# Fitting an antibody to a helix, loop and strand of a plant protein

An arginine projects from a helix of the target, a metallo-beta-lactamase domain-containing protein from flowering plants. Beside it lie a hydrophobic patch and a lysine-bearing loop that leads into a strand. The binder is an antibody Fv. Every structure and effect on binding here is a computed estimate, and nothing has been measured.

Target sequence: QVIPLPVWHGQGYRSLGFRFGDICYISDVSDIPDETYKLLEDCQLLILDALRPDRSSSTHFGLPRALEEVRKIKPKRTLFTG

Starting design: VH: QVQLQESGPGLVKPSETLSLTCTVSGGSISGLFSAWGWIRQPPGKGLEWIGSIYFAELTIYNPSLKSRVTISVDTSKNQFSLKMNSMTAADTAVYYCARLSDGGGPGEVNLGSEYFDYWGQGTLVTVSS VL: QSALTQPPSVSGAPGQRVAISCTGSSASIGAYTNVHWYQQLPRTAPKLLIYGNSKRPSGVPDRFSGSQSGTSASLVITGLQPEDEADYFCQSYDLSLDALVFGTGTKVTVL

Backbone model:
Amino acid sequence: QVIPLPVWHGQGYRSLGFRFGDICYISDVSDIPDETYKLLEDCQLLILDALRPDRSSSTHFGLPRALEEVRKIKPKRTLFTG
Amino acid sequence: QVQLQESGPGLVKPSETLSLTCTVSGGSISGLFSAWGWIRQPPGKGLEWIGSIYFAELTIYNPSLKSRVTISVDTSKNQFSLKMNSMTAADTAVYYCARLSDGGGPGEVNLGSEYFDYWGQGTLVTVSS
Amino acid sequence: QSALTQPPSVSGAPGQRVAISCTGSSASIGAYTNVHWYQQLPRTAPKLLIYGNSKRPSGVPDRFSGSQSGTSASLVITGLQPEDEADYFCQSYDLSLDALVFGTGTKVTVL
Repeated sequence: QVIPLPVWHGQGYRSLGFRFGDICYISDVSDIPDETYKLLEDCQLLILDALRPDRSSSTHFGLPRALEEVRKIKPKRTLFTG
Repeated sequence: QVQLQESGPGLVKPSETLSLTCTVSGGSISGLFSAWGWIRQPPGKGLEWIGSIYFAELTIYNPSLKSRVTISVDTSKNQFSLKMNSMTAADTAVYYCARLSDGGGPGEVNLGSEYFDYWGQGTLVTVSS
Repeated sequence: QSALTQPPSVSGAPGQRVAISCTGSSASIGAYTNVHWYQQLPRTAPKLLIYGNSKRPSGVPDRFSGSQSGTSASLVITGLQPEDEADYFCQSYDLSLDALVFGTGTKVTVL
């Protein structure tokens, strides 16, 4: 079963992450709506696209913002992709 | 081969601000996935994490101390620093700087698994009137 | 409940086995199931001894071993030697405190 995770990808643009049981995969994200954090509870593995060379915040997370989100979500493991 | 060395005053008056610096040698403080922290130990007692700095930029503090702690970096000197306001006798302790690791491979971050793999020698800070 | 609980002291003769418990909770050891151990020789800084429950850094003898189960962890020293006389601290993350936490410390005495 796949659960969609609504996220923002830039100004007014929406994107989806996906949850597969205990695994959450989020790519193409600039911000996470407050209601989406409820869908991220008890995440065991978070896969998050954050290894972009620049610190752009307009369409994607950089590493500092990504780490802040990891501390909010509190997964057991995180893998940053990019 | 990474080495850490604390420096700063050993005596601070009550209500004043502690300022300590950690100099890192044998490695860069600004590497990707770099993390550095401060820990203290009152004489004869246990260890307390104060806070950490990640990627030479993001600071995370022990919530019990957050209101009076600032950690900062000077990459040109390969140093990071601790500033702690409103010192009291209860803050008398040996202060350590240390490197933080989580045992993960490239691209992996495991915040629940963090440990301190290299420590400075420690510096005693006494708060006395 | 800011610290993980350890016995204040344990002792053994040279060559014997000692074990040090580290008792946490579902919010600490139970949350991320990752416990680290430090050795602190008298008047020195702590030194990493065990990480990730059971892994030894280079240079740490295999007579030091660690384990974790449920909300608790254990450090075992076999073949106890005089130089093992030190304070030992466990450490993990505590989810409810949102902080790295250390155990209360155990003094190992070699008889």

Numbering is sequential along each chain. Antibody residues are marked heavy or light, and all others belong to the target.

## The light chain and the basic residues

The first variant carries light D98W, and predicted binding is diminished. Light Asp98, in CDR-L3, forms a salt bridge with Arg71. With tryptophan there, the antibody cannot be placed confidently, plausibly because a bulky neutral ring cannot pair with the arginine's charge.

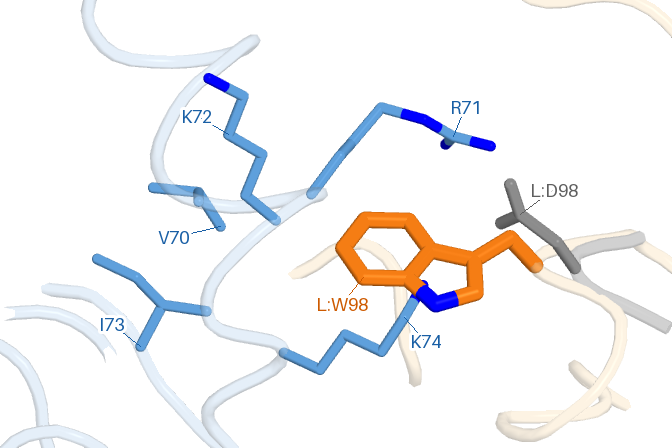
Light D98W near Arg71 and Lys74, overlaid on the earlier pose, with the old side chain gray, the new one orange and target residues blue. The close-ups each come from a single predicted structure, whose polar contacts are dashed; the description keeps to bonds found in a majority of the models.

When light A31V and light Y93R are introduced together, predicted binding declines. Light Ala31 in CDR-L1 hydrogen-bonds through its backbone to Lys76, and light Tyr93 in CDR-L3 hydrogen-bonds to Lys74. The variant has no reliable pose. An arginine facing a lysine could be repelled, but the two mutations cannot be judged separately.

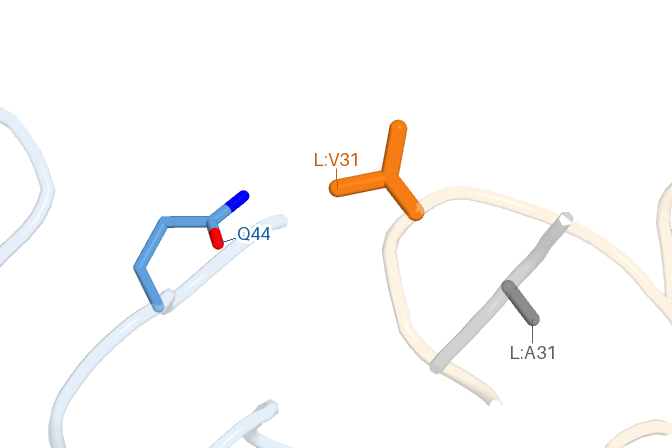
Light A31V with target Gln44.

## CDR-H3 and CDR-H2 along the strand and helix

By the model's reckoning, heavy N110G makes a weaker binder than the starting design. Heavy Asn110, in CDR-H3, rests against Arg77, while the glycine variant's position is uncertain. Glycine removes that side chain and may also loosen a loop that pairs with the target's strand.

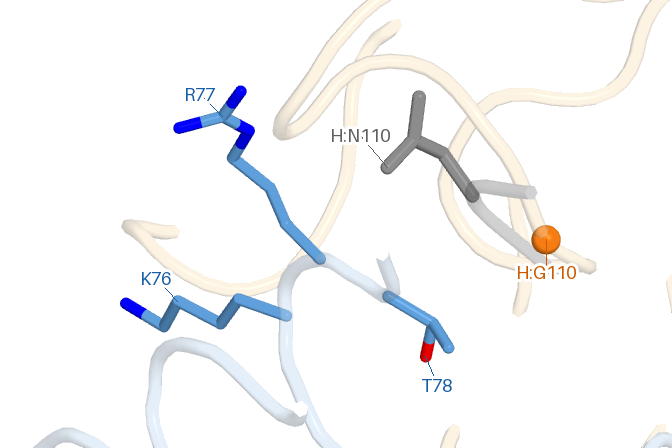
Heavy N110G overlaid on the earlier pose, beside Lys76, Arg77 and Thr78.

Next come heavy E57I and heavy L111D together, and predicted binding is reduced. Heavy Glu57 in CDR-H2 touches Pro64, and heavy Leu111 in CDR-H3 nestles against Leu67, Val70 and Arg71. No dependable complex emerges. Burying a carboxylate against hydrophobic residues is usually costly, though either mutation could be responsible.

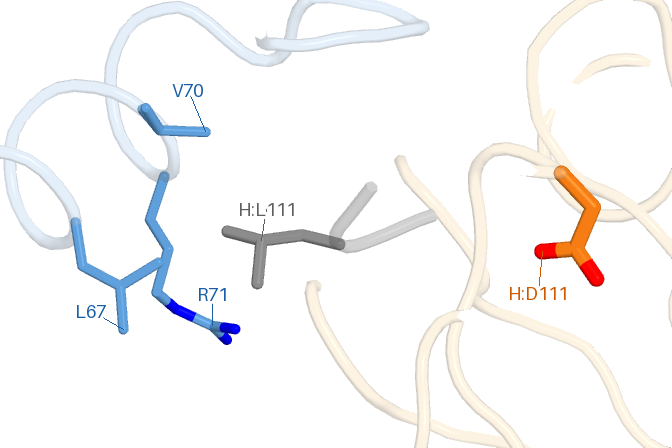
Heavy L111D overlaid on the earlier pose, near Leu67, Val70 and Arg71.

With heavy L111M, predicted binding improves, and this becomes the best design so far. Methionine gives up leucine's contacts with Leu67 and Val70, keeps Arg71 and reaches Lys74. Its flexible, unbranched side chain may suit the long hydrocarbon stems of these basic residues. Elsewhere, heavy Glu108 gains packing on Leu79 and light Tyr32 a backbone hydrogen bond to Lys76, while heavy Asn110 eases off Arg77.

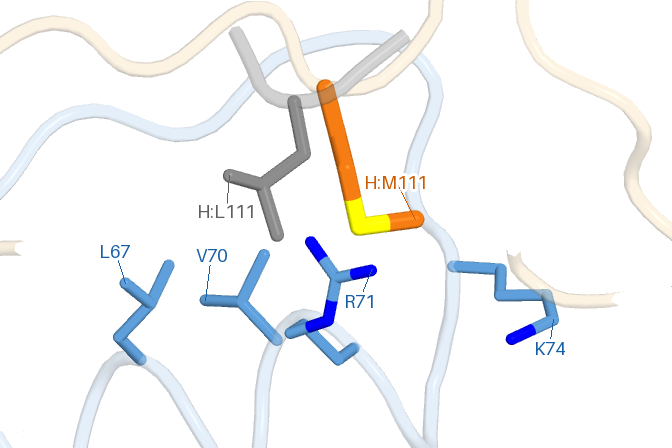
Heavy L111M among Leu67, Val70, Arg71 and Lys74.

## The light chain at the lysine loop

The model rates light Y32G a far weaker binder than the best design so far. Light Tyr32, in CDR-L1, lies across Lys74, Pro75 and Lys76, and hydrogen-bonds to Pro75's backbone and, through its own backbone, to Lys76. Glycine leaves no trustworthy pose, suggesting that the ring anchors the light chain on this loop.

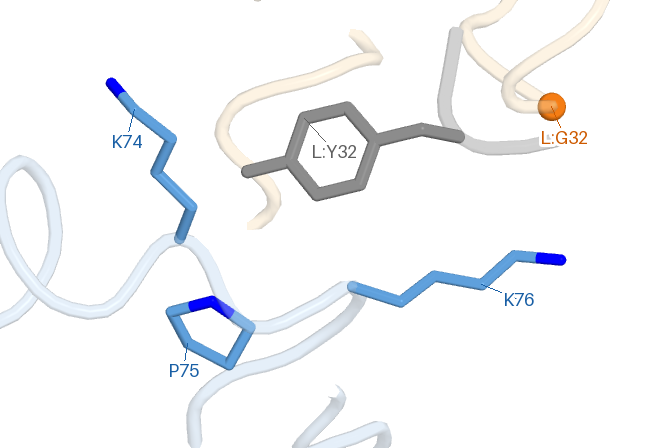
Light Y32G beside Lys74, Pro75 and Lys76.

Light A31W is examined next, and predicted binding is essentially unaffected. Tryptophan keeps alanine's backbone hydrogen bond to Lys76 and adds packing on Gln44 and Lys76. That extra surface apparently contributes little, and alanine stays.

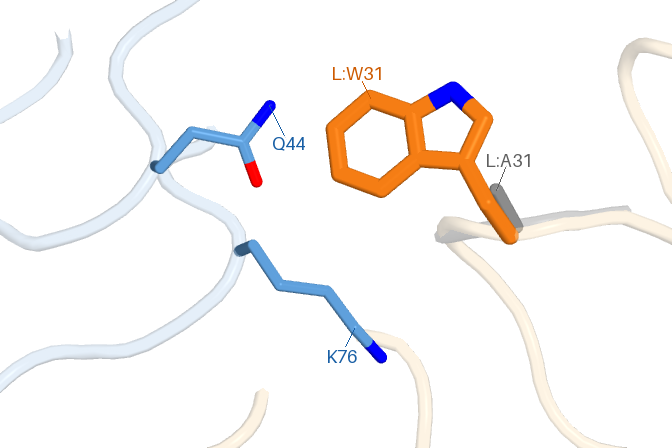
Light A31W with Gln44 and Lys76.

When light D98S is introduced, predicted binding falls sharply. In the best design so far, light Asp98 forms salt bridges with both Arg71 and Lys74, but the serine variant cannot be placed reliably. Since small serine and large tryptophan both lose ground, the negative charge is probably what matters.

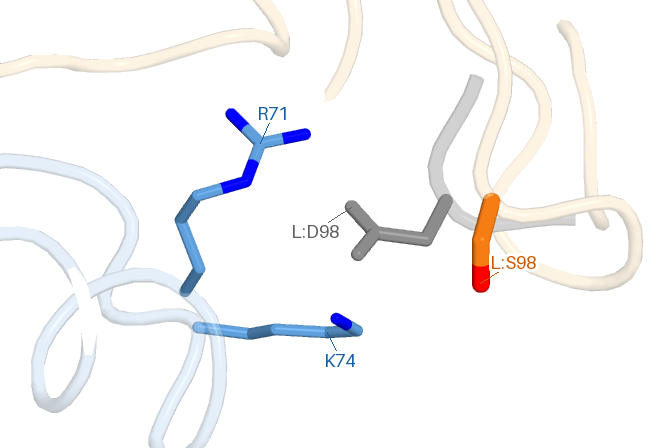
Light D98S overlaid on the earlier pose, near Arg71 and Lys74.

By the model's reckoning, light A31G binds about as well as the best design so far, and alanine is again retained. The backbone hydrogen bond to Lys76 survives, although light Tyr93 loses its bond to Lys74. A contact made by the backbone would explain why both glycine and tryptophan are tolerated.

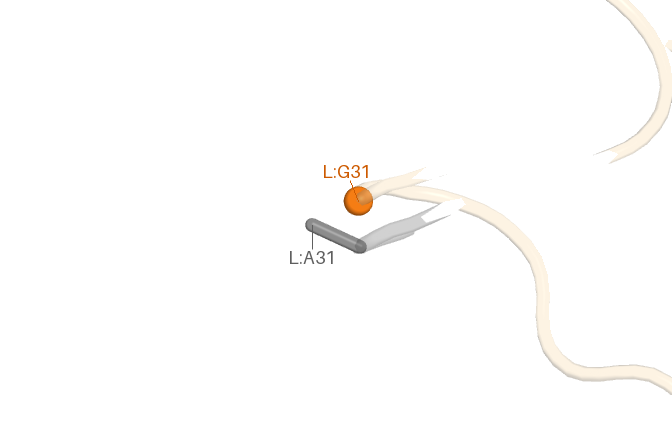
Light A31G, with no target residue close enough to be drawn.

## CDR-H3 between helix and strand

Here heavy V109Y is examined. Predicted binding is greatly enhanced, and the mutation is carried forward. Heavy Val109 pairs backbone to backbone with Thr78 and touches Phe80. Tyrosine preserves both contacts, extends to Leu67 and Val70, and hydrogen-bonds to Arg71. Its ring seems to fill the hydrophobic space between strand and helix, including surface that heavy Leu111 once covered.

Heavy Glu114 also gains a salt bridge with Arg71. Heavy Leu32 loses contact with Leu63, and light Tyr32 its backbone bond to Lys76.

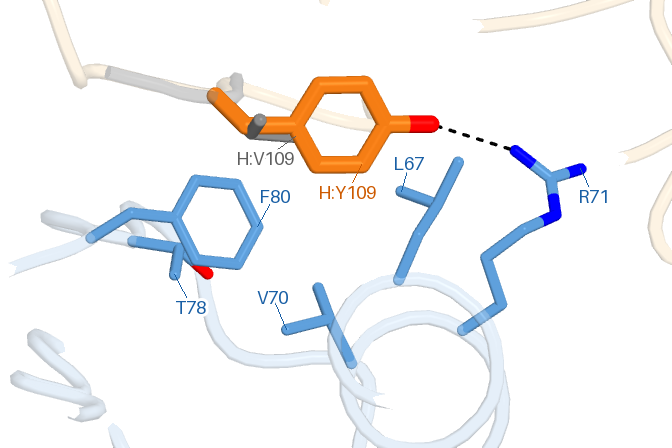
Heavy V109Y among Leu67, Val70, Arg71, Thr78 and Phe80.

On introducing heavy E114L, predicted binding drops steeply. Leucine cannot form the salt bridge that heavy Glu114 has just acquired with Arg71, and the pose becomes uncertain. This suggests that negative charge near the arginine is useful from the heavy chain too.

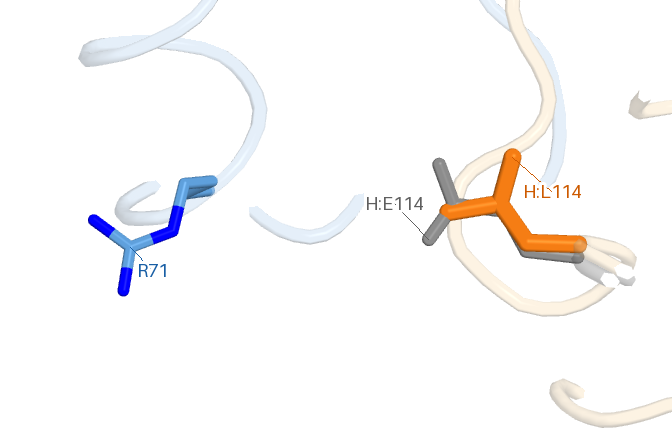
Heavy E114L with Arg71.

## The heavy chain across the helix face and strand

The model judges heavy F55E a weaker binder than the best design so far. Heavy Phe55, in CDR-H2, covers Leu63 and Leu67, whereas glutamate only grazes Pro53 and Leu63. Heavy Met111 also loses touch with Lys74. Acid appears poorly suited to this nonpolar end of the site.

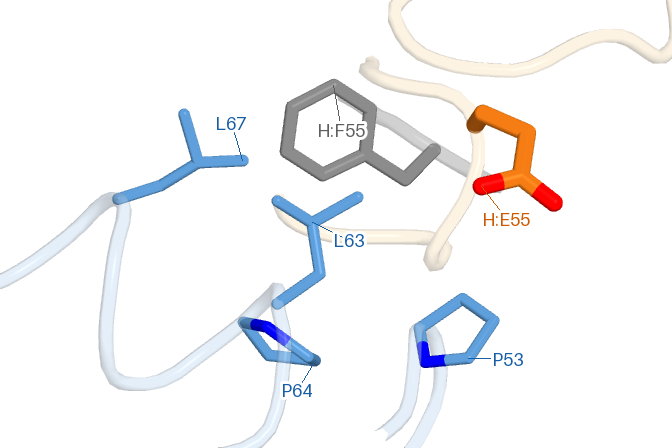
Heavy F55E near Pro53, Leu63, Pro64 and Leu67.

Heavy E108D and heavy N110E are tried together. Predicted binding is enhanced, and both are kept. Heavy Asp108 retains glutamate's salt bridge with Arg77 and its packing on Leu79. Where heavy Asn110 only brushed Lys76, Arg77 and Thr78, glutamate forms a salt bridge with Lys76 and leans on Arg77. Heavy Leu32 regains Leu63, and heavy Phe55 reaches Pro64. Better charge matching is a plausible explanation, but neither mutation is tested alone.

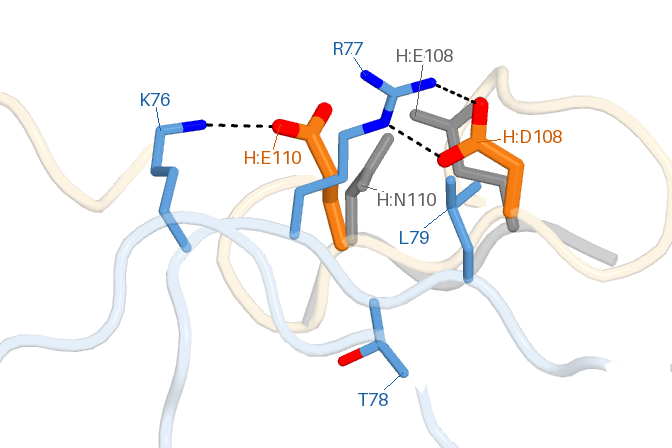
Heavy E108D and N110E along Lys76, Arg77, Thr78 and Leu79.

When heavy F33W and heavy L58F are introduced, predicted binding declines. In CDR-H1, tryptophan keeps heavy Phe33's contacts with Leu63 and Phe80 but loses Leu51. In CDR-H2, phenylalanine adds Arg71 to heavy Leu58's contacts with Leu67 and Glu68. Farther off, heavy Glu110 loses its salt bridge with Lys76, and light Tyr32 its packing on Lys74. The larger rings may shift how the antibody sits.

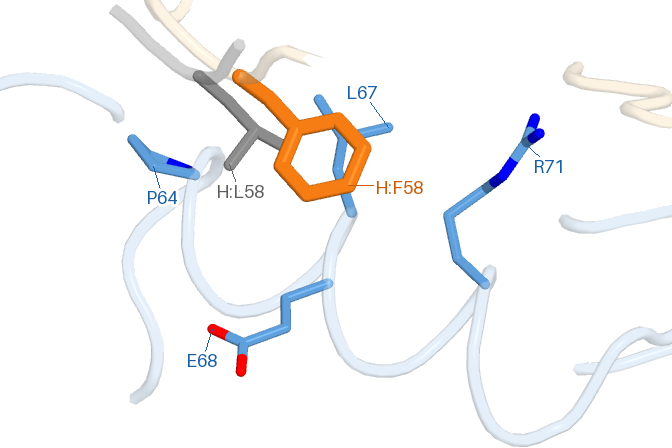
Heavy L58F with Pro64, Leu67, Glu68 and Arg71.

By the model's reckoning, heavy Y54D with heavy I60F makes a far weaker binder. In CDR-H2, heavy Tyr54 lies on Leu67 and hydrogen-bonds to Arg71, which heavy Ile60 also touches. The variant yields no credible pose. Lost cover over Leu67 or crowding at Arg71 could each contribute.

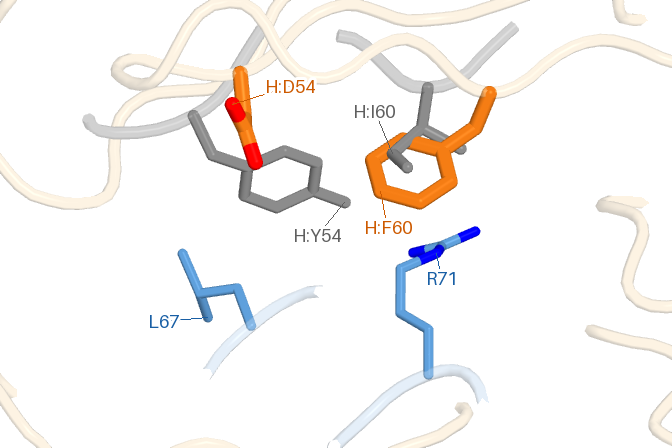
Heavy Y54D and I60F near Leu67 and Arg71.

Now heavy L58F is examined alone, and predicted binding is greatly diminished. Phenylalanine again adds Arg71 to leucine's contacts, and again the heavy Glu110 salt bridge and light Tyr32's packing on Lys74 disappear. Light Tyr32 also loses its hydrogen bond to Pro75. This mutation therefore suffices for the distant losses, perhaps by nudging the antibody off the loop. The contacts do not clearly explain why adding heavy F33W softens the decline.

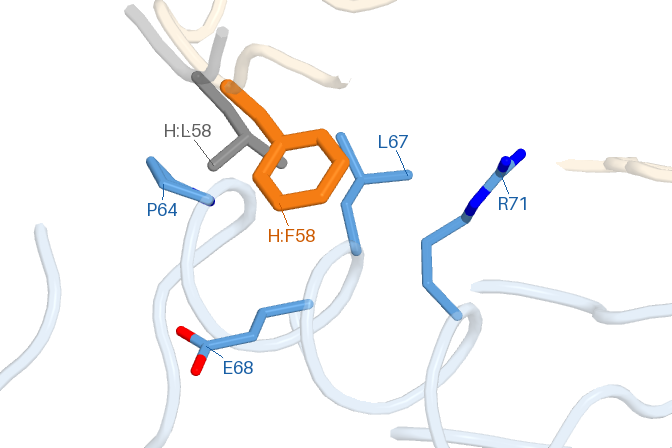
Heavy L58F on its own, with Pro64, Leu67, Glu68 and Arg71.

When heavy Y109V restores the original residue, predicted binding falls sharply. Valine is presumably too short for tyrosine's contacts with Leu67 and Val70, and it has no hydroxyl for Arg71. The antibody can no longer be placed with confidence, which supports the ring's role in joining helix and strand.

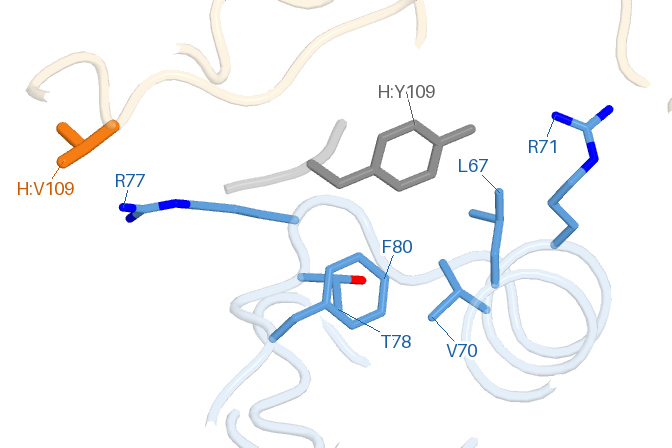
Heavy Y109V overlaid on the earlier pose, among Leu67, Val70, Arg71, Thr78 and Phe80.

## The whole interface

The best design overall carries heavy E108D, V109Y, N110E and L111M, all in CDR-H3. It is predicted to bind far better than the starting design, with a confidently modelled interface.

Final design: VH: QVQLQESGPGLVKPSETLSLTCTVSGGSISGLFSAWGWIRQPPGKGLEWIGSIYFAELTIYNPSLKSRVTISVDTSKNQFSLKMNSMTAADTAVYYCARLSDGGGPGDYEMGSEYFDYWGQGTLVTVSS VL: QSALTQPPSVSGAPGQRVAISCTGSSASIGAYTNVHWYQQLPRTAPKLLIYGNSKRPSGVPDRFSGSQSGTSASLVITGLQPEDEADYFCQSYDLSLDALVFGTGTKVTVL

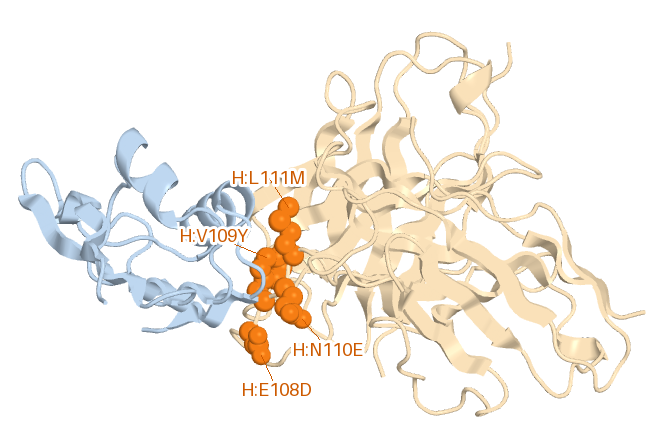
The final complex, with the target pale blue, the antibody pale orange and the changed side chains as orange spheres.

The predictions favor a CDR-H3 that pairs with the target's strand through the backbones of heavy Gly107 and Tyr109. The tyrosine spans Leu67, Val70 and Phe80 and hydrogen-bonds to Arg71, while flexible heavy Met111 lies along Arg71 and Lys74.

Around the basic residues, they favor acids: light Asp98 at Arg71, heavy Asp108 at Arg77 and heavy Glu110 at Lys76. Heavy Glu114 also appears worth keeping, although its salt bridge is not seen in the final model. The lysine loop suits the ring of light Tyr32, whereas light position 31 tolerates very different sizes. The hydrophobic face around Leu63 and Leu67 suits heavy Phe33, Tyr54, Phe55 and Leu58.

The predictions argue against removing the acids near Arg71, cutting light Tyr32 or heavy Asn110 down to glycine, shrinking heavy Tyr109, putting an acid at heavy position 55, or enlarging heavy Leu58 to phenylalanine.